The target is a bacterial protein of the YwbE family, with this sequence: MNGKNRKDIAAGLEVEIVLKQDQRTGKRTRGIVKDILTNSSTHPHGIKVRLTDGQVGRVQEIIRKGQ

The site is a patch of loops, strands and a little helix, rich in basic side chains. The binder is a nanobody that starts from this sequence: EVQLVESGGGLVQAGGSLRLSCAASGFTISDYEMDWYRQAPGKQRVVVASIAENGTIYYSNSVKGRFTISRDNAKNTVYLQMNSLKPEDTAVYYCAAEDLDSPSPGGPDYWGQGTQVTVSS

Folding the sequences together gives this model.
């Protein structure tokens, strides 16, 4: 499931995001959503979130709840 | 000081073309997500084209196939080539920039003043 729709994302979901520093490589960072940092219902490059460890980036894939 | 300055808007007949430019100063455009938004009278501002830091491009369904976003990093300028214009494309077009590191949920961090595009039938 891609990360472009805000309705599919909630705190506690496990996701892969791309950090700003990783844009050139496309490296993904796996973590748990803490906050949704996108007010719009969709975003063309992925919903921006903050992970529980404080990292910020755009969701590229939703893994599974609670994993 | 960060500035985004749009140019190239105007009045054009349906089926015509316009090229919008967005000159950026105070930051390097390749480090930001660069967007074109438009706002029709009485409507909310919506994104029509976007180019991510890594060069990935998005178009809304309403403009896909007709509009082309590009950037010239040497001139620090973003372009929107608009072909096959329709009256429904009439709007104020805004250039915008988003810093992916910003925690603000409001979308773009910087906005231009806008340029009017009017498409007559």
């Amino acid at each position: 499931m891609n990360g472009k729709n805000r309705k599919d994302i909630a705190a506690g979901l496990e996701v892969e995001i791309v950090l700003k520093q990783d844009q050139r490589t496309g490296k993904r960072t796996r973590g748990i959503v803490k906050d949704i940092l996108t007010n719009s219902s969709t975003h063309p490059h992925g919903i921006k979130v903050r992970l529980t460890d404080g990292q910020v980036g755009r969701v590229q894939e939703i893994i599974r709840k609670g994993q | 000081e960060v500035q985004l300055v749009e140019s190239g808007g105007g009045l054009v007949q349906a089926g015509g073309s316009l090229r919008l430019s967005c000159a950026a100063s105070g930051f390097t455009i390749s480090d930001y997500e660069m967007d074109w938004y438009r706002q029709a009278p009485g409507k909310q501002r919506v994104v029509v084209a976007s180019i991510a830091e890594n060069g990935t491009i998005y178009y809304s369904n309403s403009v896909k196939g007709r509009f082309t976003i590009s950037r010239d990093n040497a001139k620090n300028t973003v372009y929107l080539q608009m072909n096959s214009l329709k009256p429904e494309d009439t709007a104020v077009y805004y250039c915008a920039a988003e810093d992916l590191d910003s925690p603000s949920p409001g979308g773009p961090d910087y906005w231009g003043q806008g340029t009017q595009v009017t498409v007559s039938s």

Numbering is sequential along each chain, not by an antibody scheme. Every structure and binding effect here is computed rather than measured.

Initially, binder E33, E98 and D99 form salt bridges with target K20, K48 and R58. The nanobody's CDR2 loop meets target Q23, P44 and H45, while CDR3 reaches target L37 to N39. Each candidate adds mutations to the parent, the best design so far.

## Candidate 1

The I51H and T56L variant is predicted to associate far less readily than the parent. Both original CDR2 residues only graze target H45. The variant cannot be placed reliably, and such light contacts do not explain why.

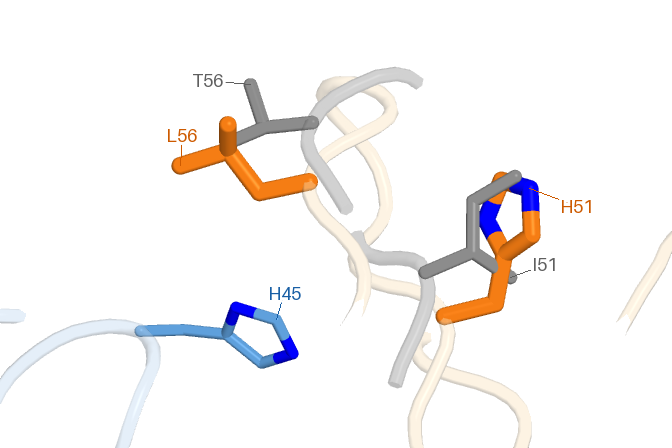
I51H and T56L near target H45, with old side chains gray, new ones orange and target residues blue. Here and below, any dashes link polar atoms that lie close in one sampled model; a bond that most other predictions lack is treated as absent in the text.

## Candidate 2

With E53Y and T56I, predicted binding is sharply down. In CDR2, position 53 still rests on target Q23 and position 56 still skims target H45. Binder N54 gains a hydrogen bond to target Q23's backbone, while binder L100 leaves target G57. These small shifts hardly account for the drop.

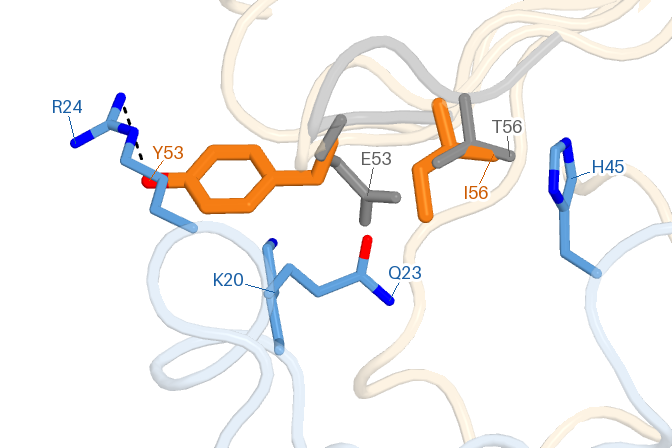
E53Y and T56I with target K20, Q23, R24 and H45.

## Candidate 3

I57P and Y58A improve modelled binding, and both are carried forward. In CDR2, the proline brushes target H45, and the alanine lies against target P44 and H45, where tyrosine met only P44.

Binder D35 gains a hydrogen bond to target H43, and framework V47 gains a backbone hydrogen bond to target S40 and contact with P44, although binder E33 and S50 lose contacts with target H45. Removing a bulky ring or stiffening the backbone may let this target loop settle closer.

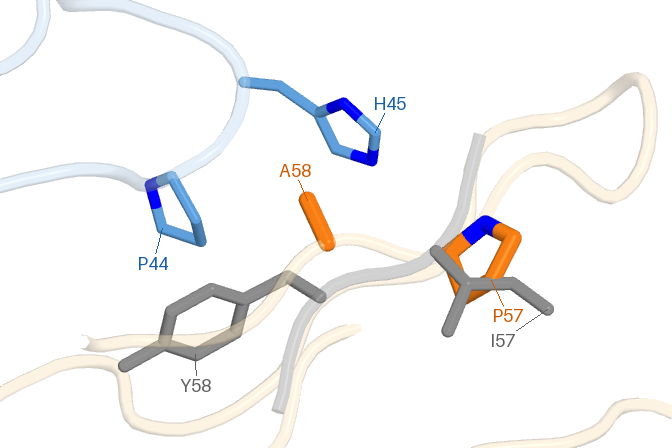
I57P and Y58A beside target P44 and H45.

## Candidate 4

The N54V and E98D variant is expected to associate more readily, and it becomes the parent. In CDR2, valine presses against target Q23 and R24, which asparagine hardly reached. In CDR3, the shorter aspartate gives up packing against target K48 but keeps the salt bridges to K48 and R58. Either added nonpolar contact or a more compact charge pair could be responsible.

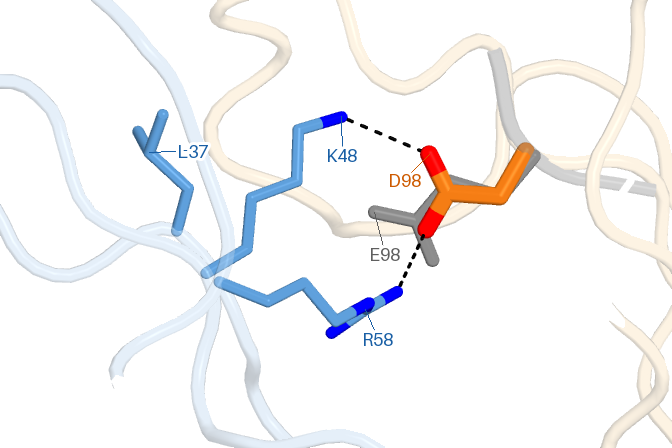
E98D with target L37, K48 and R58.

## Candidate 5

E33R and V54L send predicted binding far below the parent's, leaving no dependable pose. Binder E33, in CDR1, normally hydrogen-bonds to target H43 and pairs with target R58, so arginine probably brings like charges together. Leucine may also crowd target Q23 and R24, where valine fits.

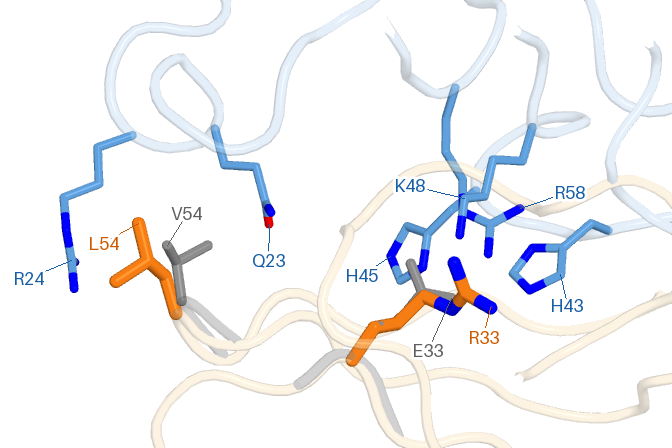
E33R and V54L laid onto the parent's pose, with target Q23, R24, H43, H45, K48 and R58.

## Candidate 6

Modelled binding deteriorates with D35Q and Y59L. Glutamine keeps CDR1's hydrogen bond to target H43, and leucine in CDR2 touches target P44 as lightly as tyrosine does. The contacts offer no explanation, though losing a negative charge near a basic site could matter.

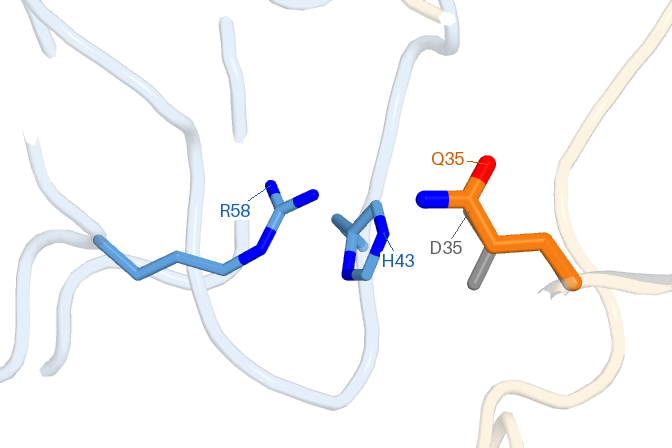
D35Q near target H43 and R58.

## Candidate 7

The S50Y and L100V variant is predicted to associate much less readily, and its placement is uncertain. In the parent, S50 in CDR2 hydrogen-bonds to target H45, and L100 in CDR3 nestles against target K20, Q23 and R58. Tyrosine may be too large for the serine's space, while valine has less reach than leucine.

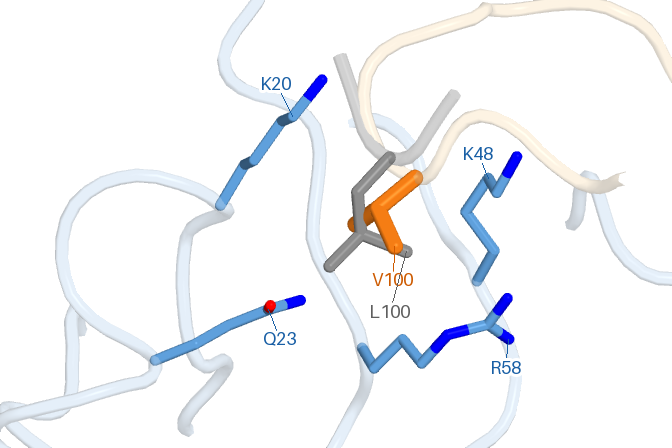
L100V among target K20, Q23, K48 and R58.

## Candidate 8

With D101W and S104W in CDR3, computed binding is steeply down. The tryptophans merely repeat the old contacts, lying against target K20 and grazing target L37, respectively. Binder P103 trades packing for a backbone hydrogen bond to target R50, and binder V47 loses its bond to target S40. The added bulk may shift how the nanobody sits.

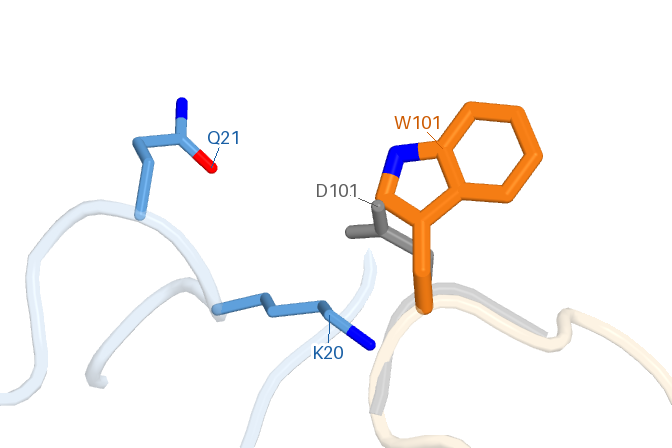
D101W beside target K20 and Q21.

## Candidate 9

E33D and E53Y weaken predicted binding. The shorter acid keeps its salt bridge to target R58 but hydrogen-bonds to target Q23 instead of H43. Tyrosine retains contact with target K20, adding a bond to its backbone and contact with Q23. Both candidates containing E53Y fare worse, but neither isolates it, and the lost histidine bond may contribute here.

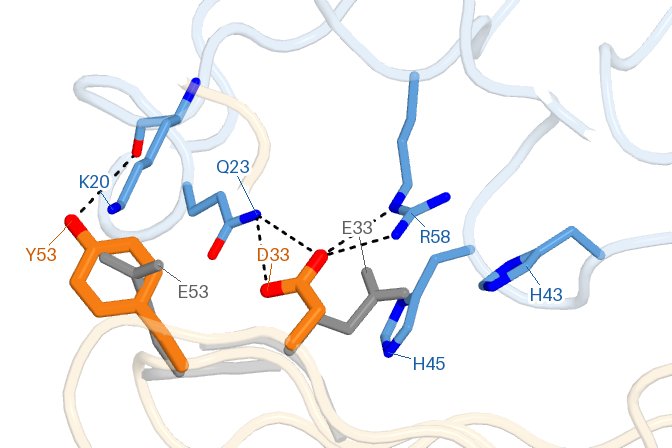
E33D and E53Y with target K20, Q23, H43, H45 and R58.

## Candidate 10

The S50T and S102Y variant is expected to associate far less readily, and no trustworthy pose emerges. In the parent, S50 bonds to target H45, and S102 in CDR3 makes a backbone hydrogen bond with target K48. Both replacements are larger, suggesting that at least one position has little spare room.

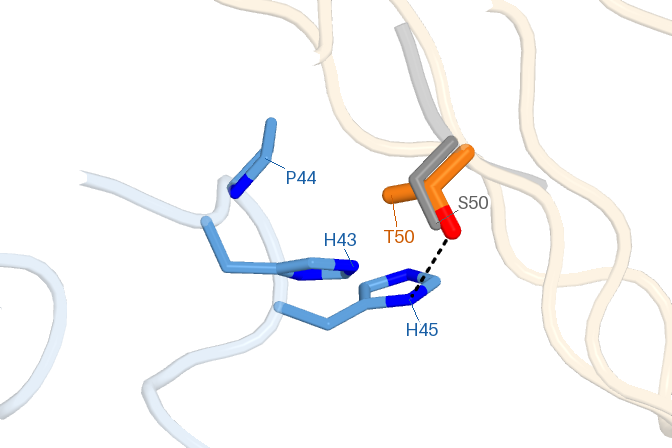
S50T near target H43, P44 and H45.

## Candidate 11

With D101Y and S102M, modelled binding falls a long way. Tyrosine leans on target K20 just as aspartate does, but methionine loses the backbone hydrogen bond with target K48. The bond between binder V47 and target S40 also disappears. A small serine may help CDR3 hold its shape.

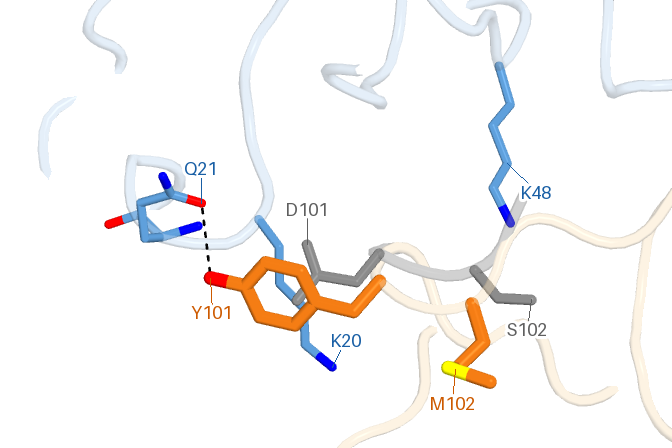
D101Y and S102M with target K20, Q21 and K48.

## Candidate 12

Predicted binding improves with D99Y and S104N, and both CDR3 mutations join the parent. Tyrosine replaces the salt bridge to target K20 with packing, while keeping the backbone hydrogen bond to target K48. Binder L100 gains its own backbone bond to that same K48, and N104 remains marginal at target L37. An aromatic ring plausibly suits lysine's hydrocarbon stem, although the two mutations cannot be separated.

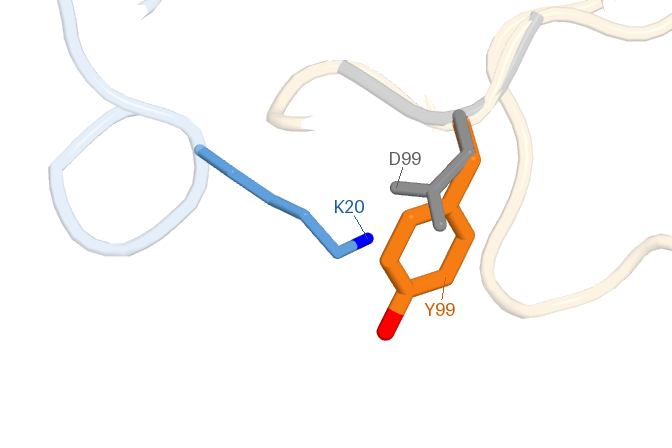
D99Y beside target K20.

## Candidate 13

The Y59P and G107N variant is computed to associate much less readily. Both positions stay peripheral, proline near target P44 and asparagine near target L37 and N39. Binder G106 gains a backbone bond with target L37, but binder D35 and V47 lose their bonds to target H43 and S40. Adding proline or removing glycine restricts the backbone, which may explain these distant effects.

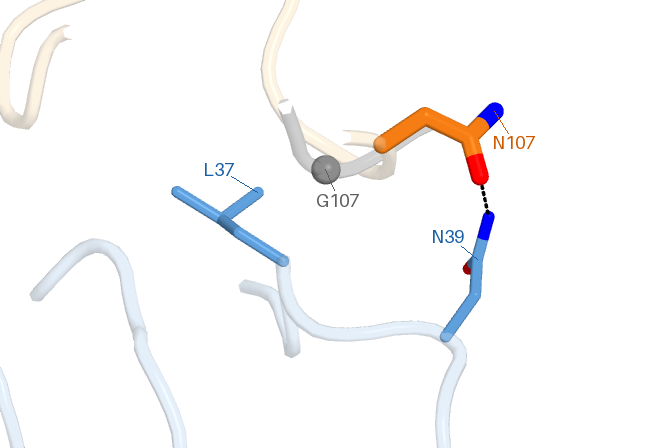
G107N near target L37 and N39.

## Candidate 14

D35Y and I51D bring predicted binding sharply down, with no reliable placement. A large ring replaces the aspartate that bonds to target H43, and a charge replaces an isoleucine that scarcely meets target H45. Crowding at the interface or disturbed packing within the nanobody could be the cause.

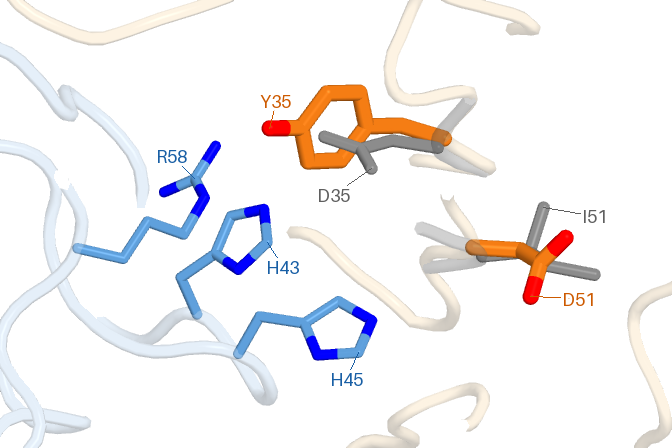
D35Y and I51D laid onto the parent's pose, with target H43, H45 and R58.

## Candidate 15

Modelled binding declines with A52H and L100V. In CDR2, histidine fits against target Q23 and H45, which alanine only brushes, and hydrogen-bonds to H45. Valine keeps its contacts with target K20 and K48 but loses Q23 and R58. Binder V47 and E53 also lose hydrogen bonds. These losses apparently outweigh the histidine's new contacts.

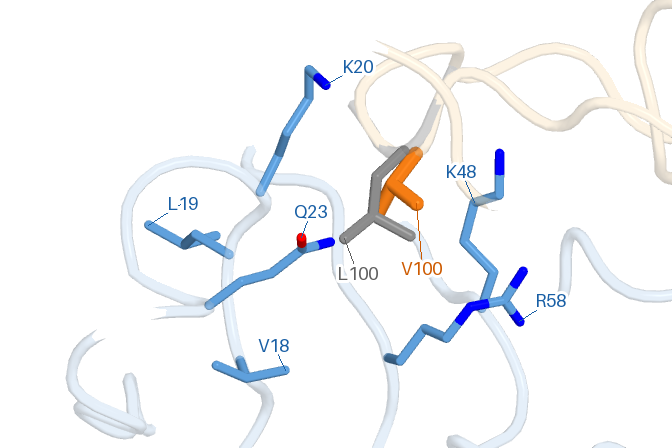
L100V with target V18, L19, K20, Q23, K48 and R58.

## Candidate 16

The D35W and P105M variant is predicted to associate far less readily, and its pose is unresolved. The parent's P105, in CDR3, only skims target L37 and N39, whereas its D35 bonds to target H43. Every candidate replacing D35 fares worse, especially with rings, which suggests a need for a small acid, though each carries a second mutation.

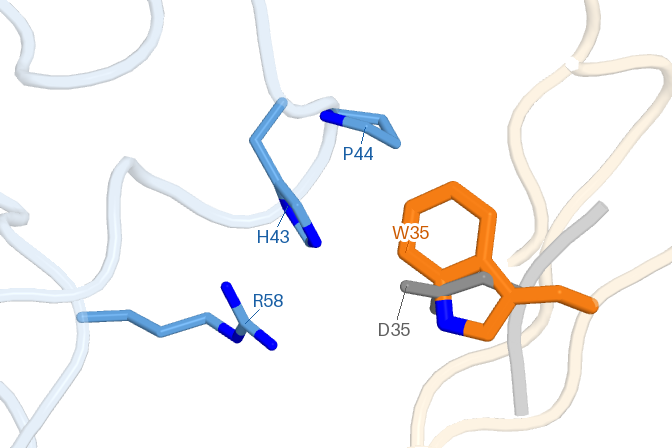
D35W near target H43, P44 and R58.

## Candidate 17

With Y59L and P105V, predicted binding is about flat, so the parent stays. Leucine still just grazes target P44. Valine sits more firmly against target L37 than proline does and makes a backbone hydrogen bond with target N39, without net benefit. Since Y59L is tolerated here, D35Q looks the likelier cause of candidate 6's decline.

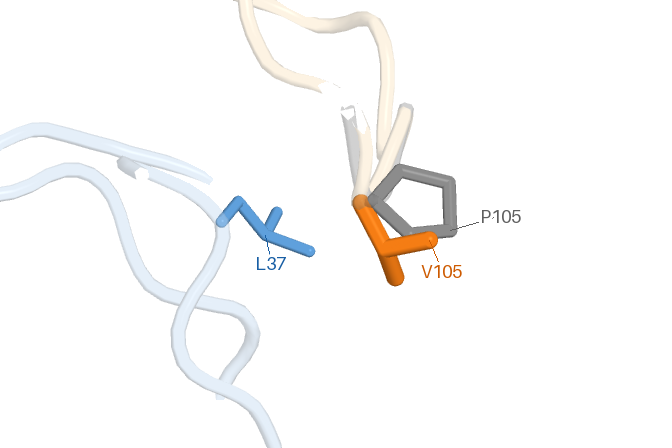
P105V beside target L37.

## The final design

The best design is candidate 12, with this sequence: EVQLVESGGGLVQAGGSLRLSCAASGFTISDYEMDWYRQAPGKQRVVVASIAEVGTPAYSNSVKGRFTISRDNAKNTVYLQMNSLKPEDTAVYYCAADYLDSPNPGGPDYWGQGTQVTVSS

It carries N54V, I57P, Y58A, E98D, D99Y and S104N. Its predicted binding is far better than the starting design's, and its interface is modelled with confidence.

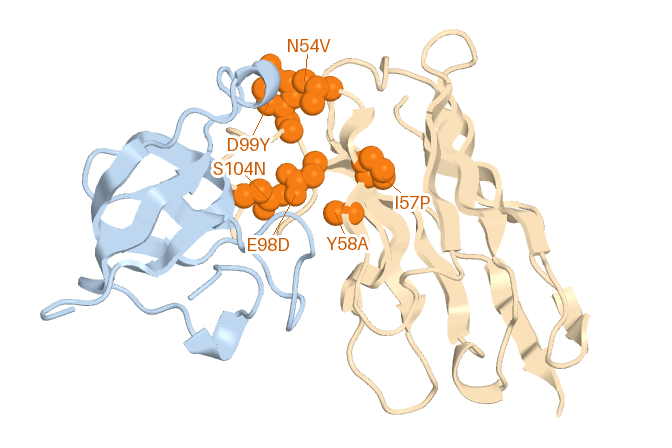
The final complex, with the target pale blue, the binder pale orange and side chains that differ from the start as orange spheres.

## What this target wants

The predictions favor acids at binder positions 33 and 98, facing the target's K48 and R58 pair, with binder E33 and D35 hydrogen-bonding to target H43. Around target K20, Q23 and R24, they favor packing from binder Y99, L100 and V54, alongside polar contacts from binder E53. Target P44 and H45 appear to suit compact neighbors, such as binder A58 and S50. Backbone hydrogen bonds complete the interface, linking binder positions 99, 100 and 102 to target K48, and binder V47 to target S40.

Because mutations come in pairs, single-position rules remain inferences. Still, the predictions argue against a positive charge at binder position 33, larger side chains at 35, 50 or 102, polar replacements for I51, and shortening L100. They also favor preserving the bond to target S40, since every candidate that loses it fares worse, even when new contacts appear elsewhere.